# Mutations in a minibinder against an MltR family transcriptional regulator

The binder covered a long, mostly helical surface of an MltR family transcriptional regulator from an unclassified Bradyrhizobium, possibly one domain of the full protein. The surface mixed hydrophobic and charged side chains, and the 64-residue binder laid two helices across it. All structures and effects described here came from computational prediction and may not reflect real binding.

Target sequence: MAWVKINPSEILKGFPNMQDYLPYLEELGKESPRGKVLISTGFMEQVLKEILCAFLIEGKVAEELLEGGSAPLGTFSARAKLAFTLGLISETEFQDLELIRKIRNEFAHNVKASFEDSEIRNRCKILEHRVRDHPDRPMRPEEQFTTAATGLLLDLVNRATYVSKKRRSYGKWKR

Starting binder sequence: MDFKEALEKMAEIVKEYRKKKKKVEKKTGNKDDGEEEIIDLQQEAQRKFRVILEYYVIYNLFRN

The two are predicted to dock like this:
């Protein structure tokens, strides 16, 4: 039986910024627990870059701030902090991004890290964007993380559309 | 619900969103009030996406 590739074109007609979100959702099902954390945070870094790019004055200077290993806004933390202080993401979005960054760091620093580790588990249970109630059993930490990450990313992948309407422009400052 | 079904449900939501958006654009002729109403329609669609996606993640990615 031939595999039928789903064409998401109808979704993208209304929400073009979801182009990368739909493959991300599919890929999550194939990933280990550590893999889910790594691909989710990698995608969040990219989405934060896109939000900042949509707001900043368009051009090479903005690109230089955001791209490259030594770019001042090249990290998850720097991007999240700037997006928050510019008012492009909410306080609860920022708090969850910071929790998620710390979860990613635990998995990065410890070969044996798991969602049952107390620090990771405790951060998962306070994620604002998590689904709170499983209908049949208590939510597991990996489920708390994954529902929070997918929900947060759903809000953030479309944020650039709203933010671009308020893109900064050069001011006319008198001498 | 598998990934194909989730995408089909999201596509239905987008079709309704686009119909409503076209109605708003015809009524307002690109006035600022129309822009706010379109943002409200976008947010409504996103809330519906969230329900579908939460179900997909819980029951398809974490089947137990």
């Amino acid at each position: 039986m031939a595999w039928v590739k789903i064409n998401p074109s109808e979704i993208l007609k209304g929400f073009p910024n979801m182009q990368d979100y739909l493959p991300y959702l599919e890929e999550l099902g194939k990933e280990s627990p550590r893999g889910k954390v790594l691909i989710s945070t990698g995608f969040m870094e990219q989405v934060l870059k896109e939000i900042l790019c949509a707001f900043l004055i368009e051009g090479k200077v903005a690109e230089e701030l955001l791209e490259g290993g030594s770019a001042p806004l090249g990290t998850f933390s720097a991007r999240a902090k700037l997006a928050f202080t510019l008012g492009l993401i909410s306080e609860t979005e920022f708090q969850d991004l910071e929790l998620i960054r710390k979860i990613r760091n635990e998995f990065a620093h410890n070969v044996k890290a798991s969602f049952e580790d107390s620090e990771i588990r405790n951060r998962c249970k306070i994620l604002e964007h998590r689904v709170r109630d499983h209908p049949d059993r208590p939510m597991r930490p990996e489920e708390q993380f994954t529902t929070a990450a997918t929900g947060l990313l759903l809000d953030l992948v479309n944020r650039a559309t709203y933010v671009s309407k308020k893109r900064r422009s050069y001011g006319k400052w008198k001498r | 619900m598998d990934f194909k079904e989730a995408l089909e449900k999201m596509a239905e939501i987008v079709k309704e969103y686009r119909k409503k958006k076209k109605k708003v654009e015809k009524k307002t002729g690109n006035k600022d009030d129309g822009e706010e109403e379109i943002i409200d329609l976008q947010q409504e669609a996103q809330r519906k996406f969230r329900v579908i996606l939460e179900y997909y993640v819980i029951y398809n990615l974490f089947r137990n």

The binder's first helix lay along target Ile6, Ile11 and Phe15, and its second ran from target Tyr162 past Leu154 toward His134. All mutations were in the binder. Each mutant was compared with the parent sequence, meaning the best design up to that point.

## Leucine 7 to alanine, glutamate 35 to arginine, isoleucine 39 to valine

Leu7 rested against target Ile6, Ile11 and Leu22. In the second helix, Glu35 formed a salt bridge with target Lys165 and Ile39 touched target Tyr162. Carrying these mutations, the binder was predicted to be weaker than the parent sequence. Ala7 reached only Ile6, Arg35 found no steady partner and Val39 grazed Tyr162. Lost hydrophobic contact and the charge reversal beside Lys165 were both plausible causes.

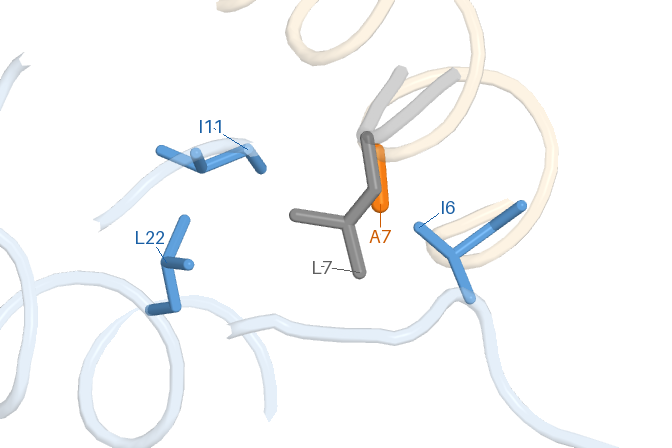
Leucine 7 to alanine, with the old side chain in gray, the new one in orange and target Ile6, Ile11 and Leu22 in blue. The close-ups each come from a single predicted structure, whose polar contacts are dashed; the text follows the consensus of the predictions, so the two can differ.

## Lysine 15 to glutamine, arginine 50 to tyrosine

Lys15, in the first helix, touched target Glu10. Arg50, in the second, formed a salt bridge with target Asp155 and a hydrogen bond to the target backbone at Gly151. The modelled variant was just as able to bind the target. Gln15 scarcely reached Glu10, while Tyr50 kept the hydrogen bond and met target Leu154, which may have offset the lost salt bridge.

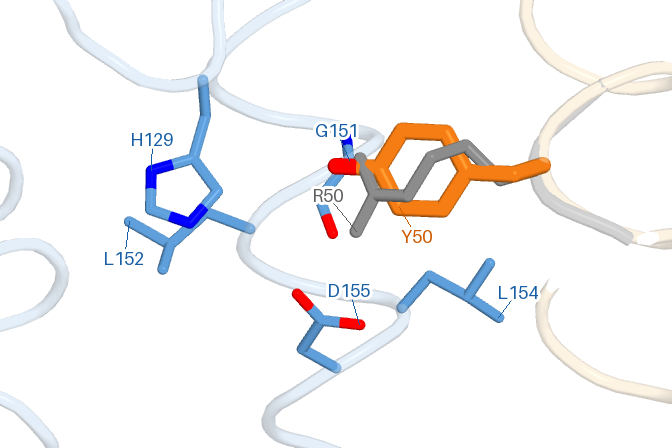
Arginine 50 to tyrosine, with target Gly151, Leu154 and Asp155.

## Lysine 15 to glutamine, glutamate 54 to glutamine, isoleucine 58 to tyrosine

Lys15 bordered target Glu10. Late in the second helix, Glu54 touched target Val131, and Ile58 sat among target Val131, His134 and Thr147. The computed affinity came out far behind that of the parent sequence. Gln54 gained a hydrogen bond to the target backbone at His129, but Tyr58 left Val131 and Thr147 for target Met139 and Glu143. Because Gln15 had been tolerated before, the other mutations were likelier causes, and the tyrosine ring may have been too large for its site.

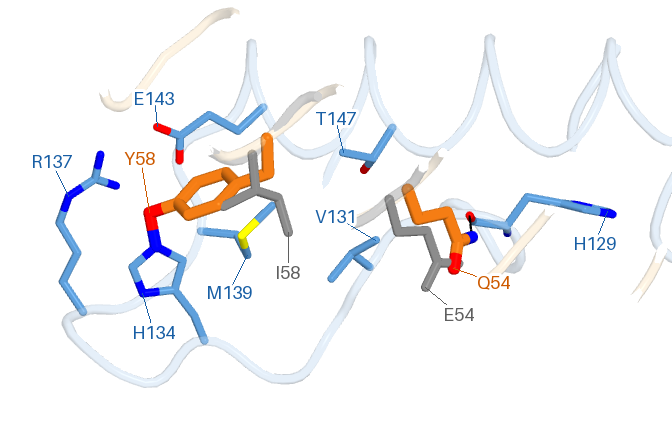
Isoleucine 58 to tyrosine and glutamate 54 to glutamine, with target His129, Val131, His134, Met139 and Thr147.

## Glutamine 42 to histidine, glutamine 46 to valine

These glutamines, a turn apart in the second helix, both hydrogen-bonded to target Tyr162. Gln42 also touched target Phe15, and Gln46 target Asn158. With both mutations, the binder was predicted to be stronger, and it became the parent sequence. His42 kept the hydrogen bond and added Asn158, while Val46 lay against Phe15, Asn158 and target Leu154. The pair probably covered this hydrophobic patch better while preserving a polar link, although neither mutation was tested alone.

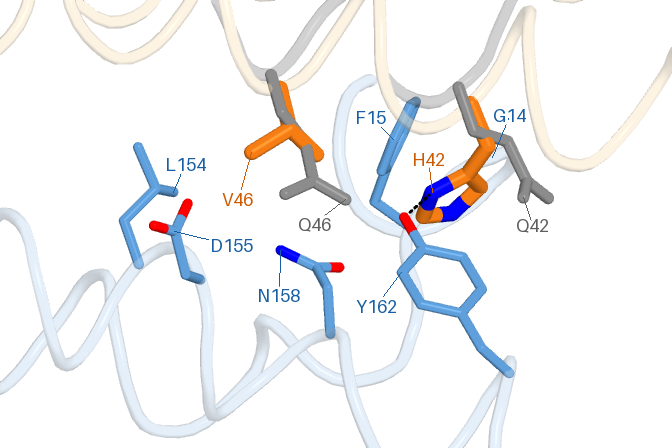
Glutamine 46 to valine and glutamine 42 to histidine, with target Phe15, Leu154, Asn158 and Tyr162.

## Aspartate 2 to threonine, leucine 53 to valine, leucine 61 to isoleucine

Asp2, at the amino terminus, had no steady target contact. In the second helix, Leu53 touched target Tyr21, Leu25 and Leu154, and Leu61 touched target Leu28. This variant was expected to be better able to bind, and it was carried forward as the parent sequence. Thr2 stayed free, Val53 retained only Leu25, and Ile61 added target Gly29. Nearby, binder Ile58 gained target Thr147 and binder Tyr59 hydrogen-bonded to target His134. The helix may have settled more closely, but the contacts did not single out a cause.

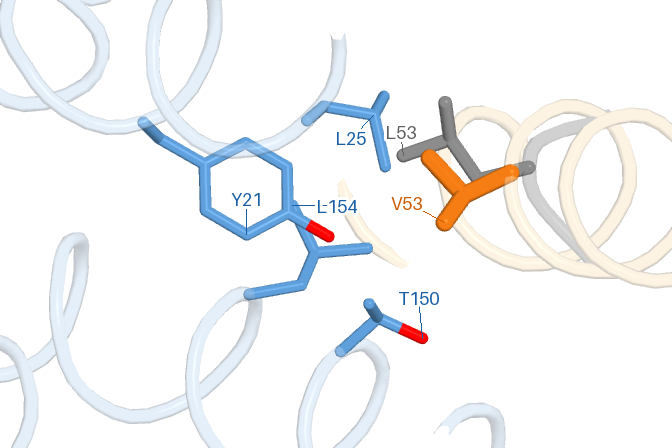
Leucine 53 to valine, with target Tyr21, Leu25, Thr150 and Leu154.

## Alanine 11 to glycine, asparagine 64 to leucine

Ala11, in the first helix, only brushed target Glu10 and Ile11, and the terminal Asn64 had no steady partner. The predicted affinity came out even with that of the parent sequence. Gly11 remained marginal. Leu64 met target His134 and Arg137, but binder Arg63 lost Arg137, so the tail seemed merely to trade contacts.

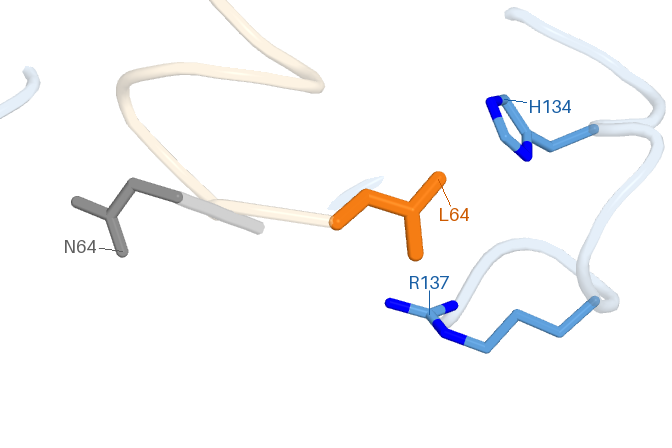
Asparagine 64 to leucine, with target His134 and Arg137 and the old binder overlaid on the new pose.

## Lysine 4 to glutamate, valine 14 to threonine

In the first helix, Lys4 touched target Ile6, and Val14 lay against target Ile11 and Phe15. Carrying these mutations, the binder was modelled as no different in strength. Glu4 formed a salt bridge with target Lys5, which was perhaps too exposed to add much. Thr14 kept the contacts of valine, probably because the two share a branched shape.

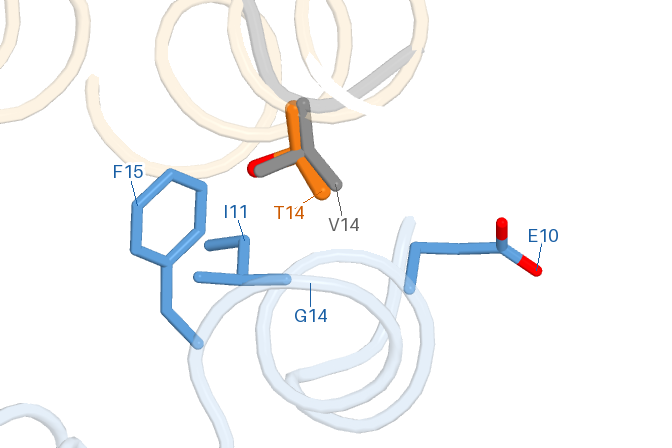
Valine 14 to threonine, with target Ile11, Gly14 and Phe15.

## Glutamine 43 to lysine, glutamate 54 to histidine

Along the second helix, Gln43 touched target Tyr162 and Glu54 touched target Val131. The variant was predicted to bind as well as the parent sequence. Both contacts survived, and His54 added a hydrogen bond to the target backbone at Thr147. Binder Tyr59 lost target His134, which may have cancelled any gain.

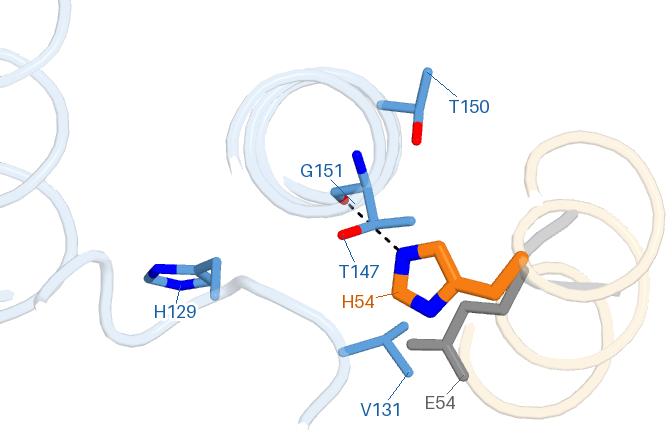
Glutamate 54 to histidine, with target Val131, Thr147 and Thr150.

## Leucine 7 to serine, methionine 10 to valine, arginine 50 to methionine

Leu7 contacted target Ile6, Ile11 and Leu22, Met10 adjoined the same Ile11, and Arg50 paired with target Asp155. The computed affinity fell behind that of the parent sequence. Ser7 kept only Ile6, Val10 added target Trp3, and Met50 exchanged the salt bridge for target Leu154. Binder Phe3 also lost target Leu22, Leu25 and Glu26. Since Tyr50 had done without the salt bridge, a loosened first helix was the likelier explanation.

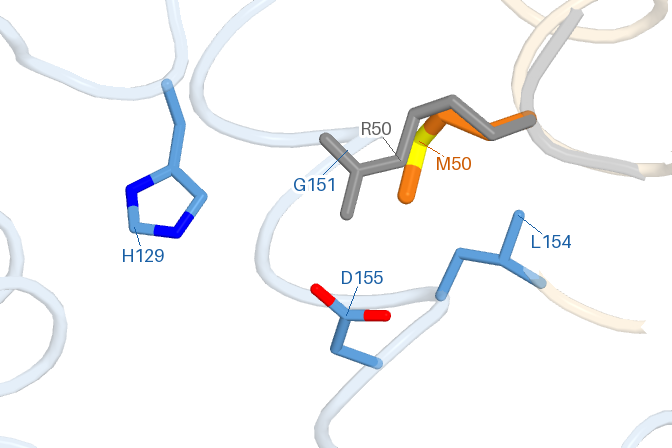
Arginine 50 to methionine, with target Gly151, Leu154 and Asp155.

## Lysine 4 to glutamate, asparagine 64 to leucine

Near opposite ends of the binder, Lys4 touched target Ile6 and Asn64 lacked a steady contact. With these mutations, predicted binding was no different. Glu4 met target Val4 this time, without a salt bridge, and Leu64 again took target Arg137 from binder Arg63. Both positions appeared peripheral.

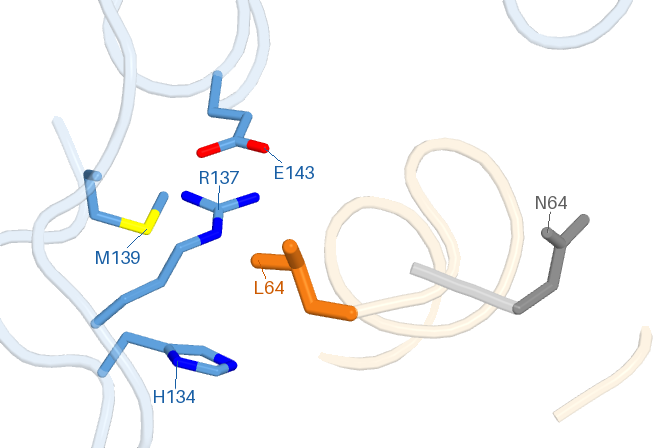
Asparagine 64 to leucine, with target His134, Arg137, Met139 and Glu143 and the old binder overlaid on the new pose.

## Glutamate 5 to aspartate, glutamate 54 to histidine

Glu5, in the first helix, had no steady partner, whereas Glu54 touched target Val131. The modelled variant remained equally able to bind. Asp5 made no lasting contact either, and His54 again hydrogen-bonded to the target backbone at Thr147. That bond may have been worth little more than the bonds to water it replaced.

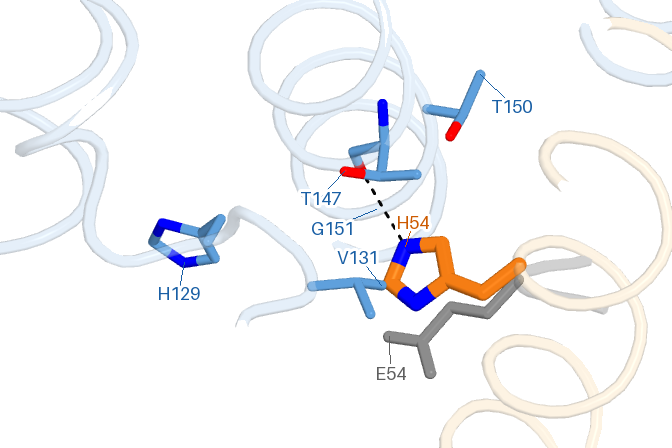
Glutamate 54 to histidine, with target His129, Val131 and Thr147.

## Glutamine 43 to lysine, isoleucine 58 to leucine, asparagine 64 to leucine

Gln43 adjoined target Tyr162, Ile58 sat among target Val131, His134, Met139 and Thr147, and Asn64 was free. The expected affinity came out level with that of the parent sequence. Lys43 kept Tyr162, and Leu64 only skimmed target Arg137 and Glu143. Leu58 lost His134 but, unlike tyrosine, held Val131 and Thr147, suggesting that the site suited an aliphatic side chain of this size.

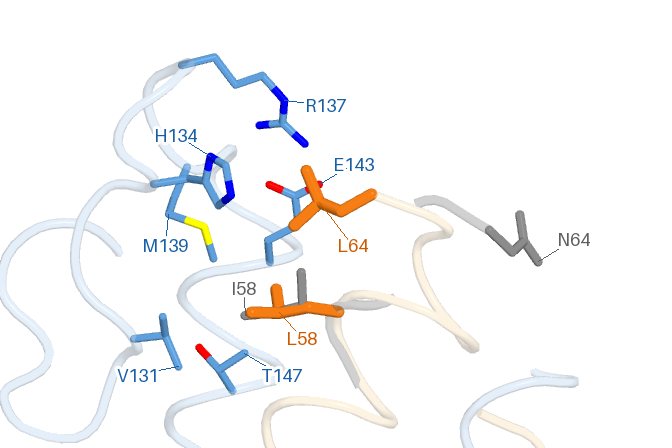
Isoleucine 58 to leucine and asparagine 64 to leucine, with target Val131, His134, Arg137, Met139 and Thr147.

## Alanine 11 to glycine, valine 14 to threonine

Ala11 grazed target Glu10 and Ile11, and Val14 rested on target Ile11 and Phe15. Carrying both mutations, the binder was predicted to be neither stronger nor weaker. Contacts at both positions were unchanged, again suggesting that threonine's shape let it stand in for valine.

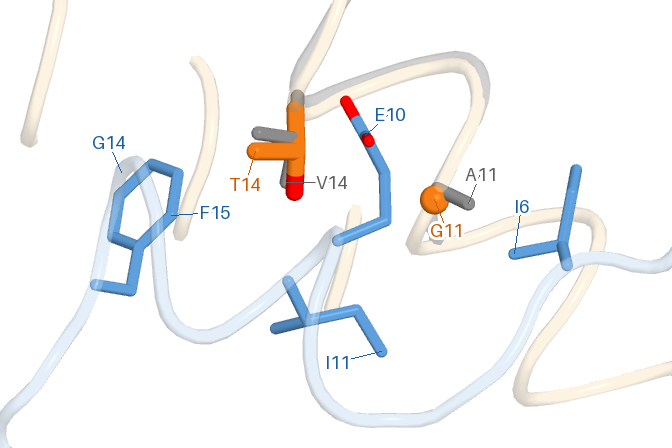
Valine 14 to threonine and alanine 11 to glycine, with target Glu10, Ile11 and Phe15.

## Arginine 18 to threonine, histidine 42 to leucine, tyrosine 56 to glutamate

Arg18, in the first helix, lay near the like charge of target Lys13. His42 touched target Phe15 and Asn158 and hydrogen-bonded to target Tyr162, while Tyr56, in the second helix, covered target Leu25. This variant was computed to be far less able to bind. Thr18 only brushed target Gly14, Leu42 lost Asn158 and the hydrogen bond, and Glu56 had no steady contact. The missing bond and the charge introduced near hydrophobic Leu25 could each have contributed.

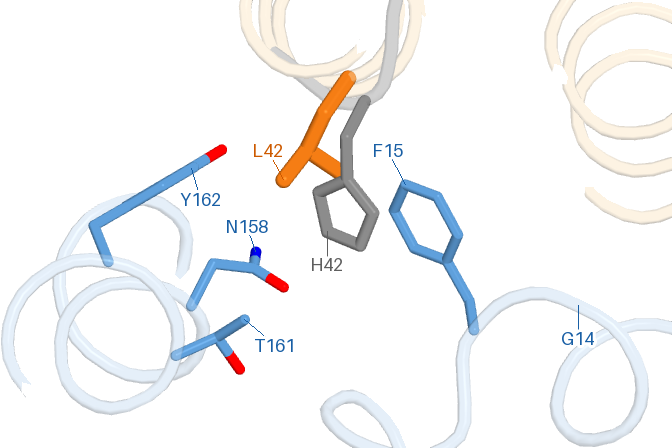
Histidine 42 to leucine, with target Phe15, Asn158 and Tyr162.

## Valine 46 to isoleucine, tyrosine 59 to phenylalanine, arginine 63 to glycine

Val46 touched target Phe15, Leu154 and Asn158. Tyr59 and Arg63, in the tail beyond it, hydrogen-bonded to target His134, and Arg63 also paired with target Glu143 while lying near positively charged target Arg137. The predicted affinity matched that of the parent sequence. Ile46 kept the contacts of valine, Phe59 grazed Arg137 and Gly63 disengaged. The lost polar bonds were perhaps worth little, or were offset by reduced repulsion and a new hydrogen bond from the backbone of binder Ile58 to Arg137.

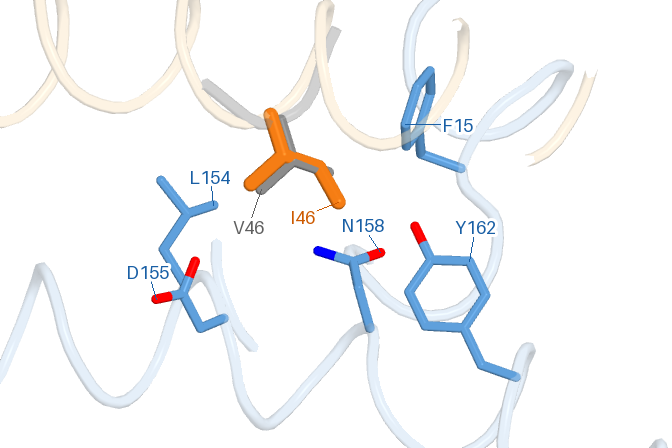
Valine 46 to isoleucine, with target Phe15, Leu154 and Asn158.

## Alanine 11 to tyrosine, arginine 18 to aspartate

Ala11 lay at the fringe of target Glu10 and Ile11, and Arg18 touched target Lys13. With these mutations, the binder was expected to be no different from the parent sequence. Tyr11 hardly reached Ile11, and Asp18 formed no salt bridge with Lys13. Both positions probably lay too near the edge for size or charge to matter much.

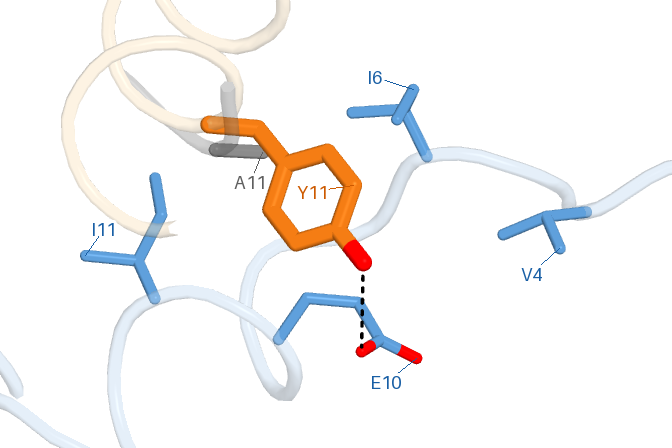
Alanine 11 to tyrosine, with target Ile6, Glu10 and Ile11.

## Valine 14 to tyrosine, tyrosine 17 to serine

Val14 and Tyr17, a turn apart in the first helix, both touched target Phe15, and Val14 also touched target Ile11. The variant was predicted to be much less able to bind. The pose shifted, Tyr14 left Ile11 for target Gly14, Ser17 had no steady contact, and binder Met10 lost Ile11. Added bulk at position 14 may have displaced the helix, though the loss of the ring at 17 could have mattered as much.

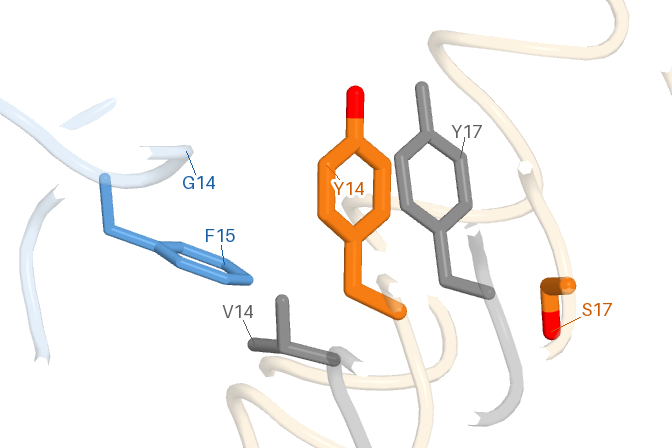
Valine 14 to tyrosine and tyrosine 17 to serine, with target Gly14 and Phe15 and the old binder overlaid on the new pose.

## Leucine 7 to phenylalanine, arginine 18 to histidine, phenylalanine 49 to leucine

Leu7 contacted target Ile6, Ile11 and Leu22, and Arg18 touched target Lys13. Phe49, midway along the second helix, lay among target Phe15, Met18 and Leu154. The computed affinity came out behind that of the parent sequence. Phe7 added target Asn7 and Pro8, but binder Phe3 lost Leu22. His18 hydrogen-bonded to the backbone of Lys13, and Leu49 retained only Phe15. An underfilled site at 49 or crowding at 7 may have been responsible.

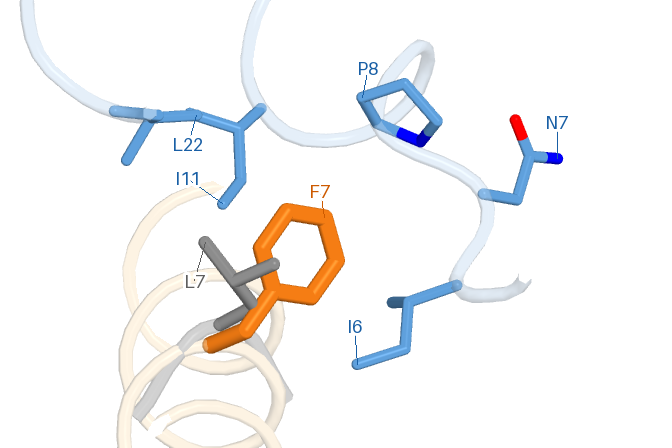
Leucine 7 to phenylalanine, with target Ile6, Asn7, Pro8, Ile11 and Leu22.

## The best design and what the target favored

The best design carried aspartate 2 to threonine, glutamine 42 to histidine, glutamine 46 to valine, leucine 53 to valine and leucine 61 to isoleucine. It was predicted to bind better than the starting design, and its interface was modelled with confidence.

Final binder sequence: MTFKEALEKMAEIVKEYRKKKKKVEKKTGNKDDGEEEIIDLHQEAVRKFRVIVEYYVIYNIFRN

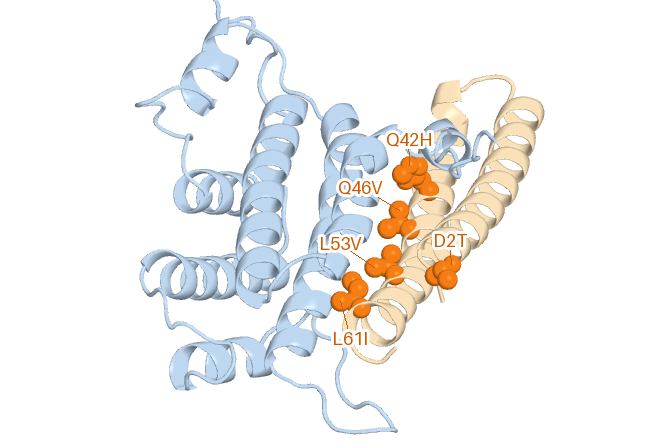
The final complex, with the target in pale blue, the binder in pale orange and side chains that differ from the start as orange spheres.

The predictions favored hydrophobic cover of target Ile11, Phe15, Leu25 and Leu154, although mutations came in groups and individual roles remained inferences. In the binder's first helix, this meant leucine at 7, a compact branched side chain at 14 and tyrosine at 17. In the second, it meant a hydrogen-bonding residue at 42 facing target Tyr162, valine or isoleucine at 46, aromatic rings at 49 and 56, and isoleucine or leucine at 58. Val53 and Ile61 accompanied a predicted gain, while binder Phe3, Val57 and Phe62 contributed contacts but were never varied.

Binder positions 4, 11, 18, 43, 59, 63 and 64 tolerated substitution, and extra polar bonds at the edges brought no predicted benefit. The predictions argued against shrinking or enlarging Leu7, placing tyrosine at 14 or 58, removing the ring at 17, 49 or 56, losing the hydrogen bond at 42, and turning a positive charge toward target Lys165.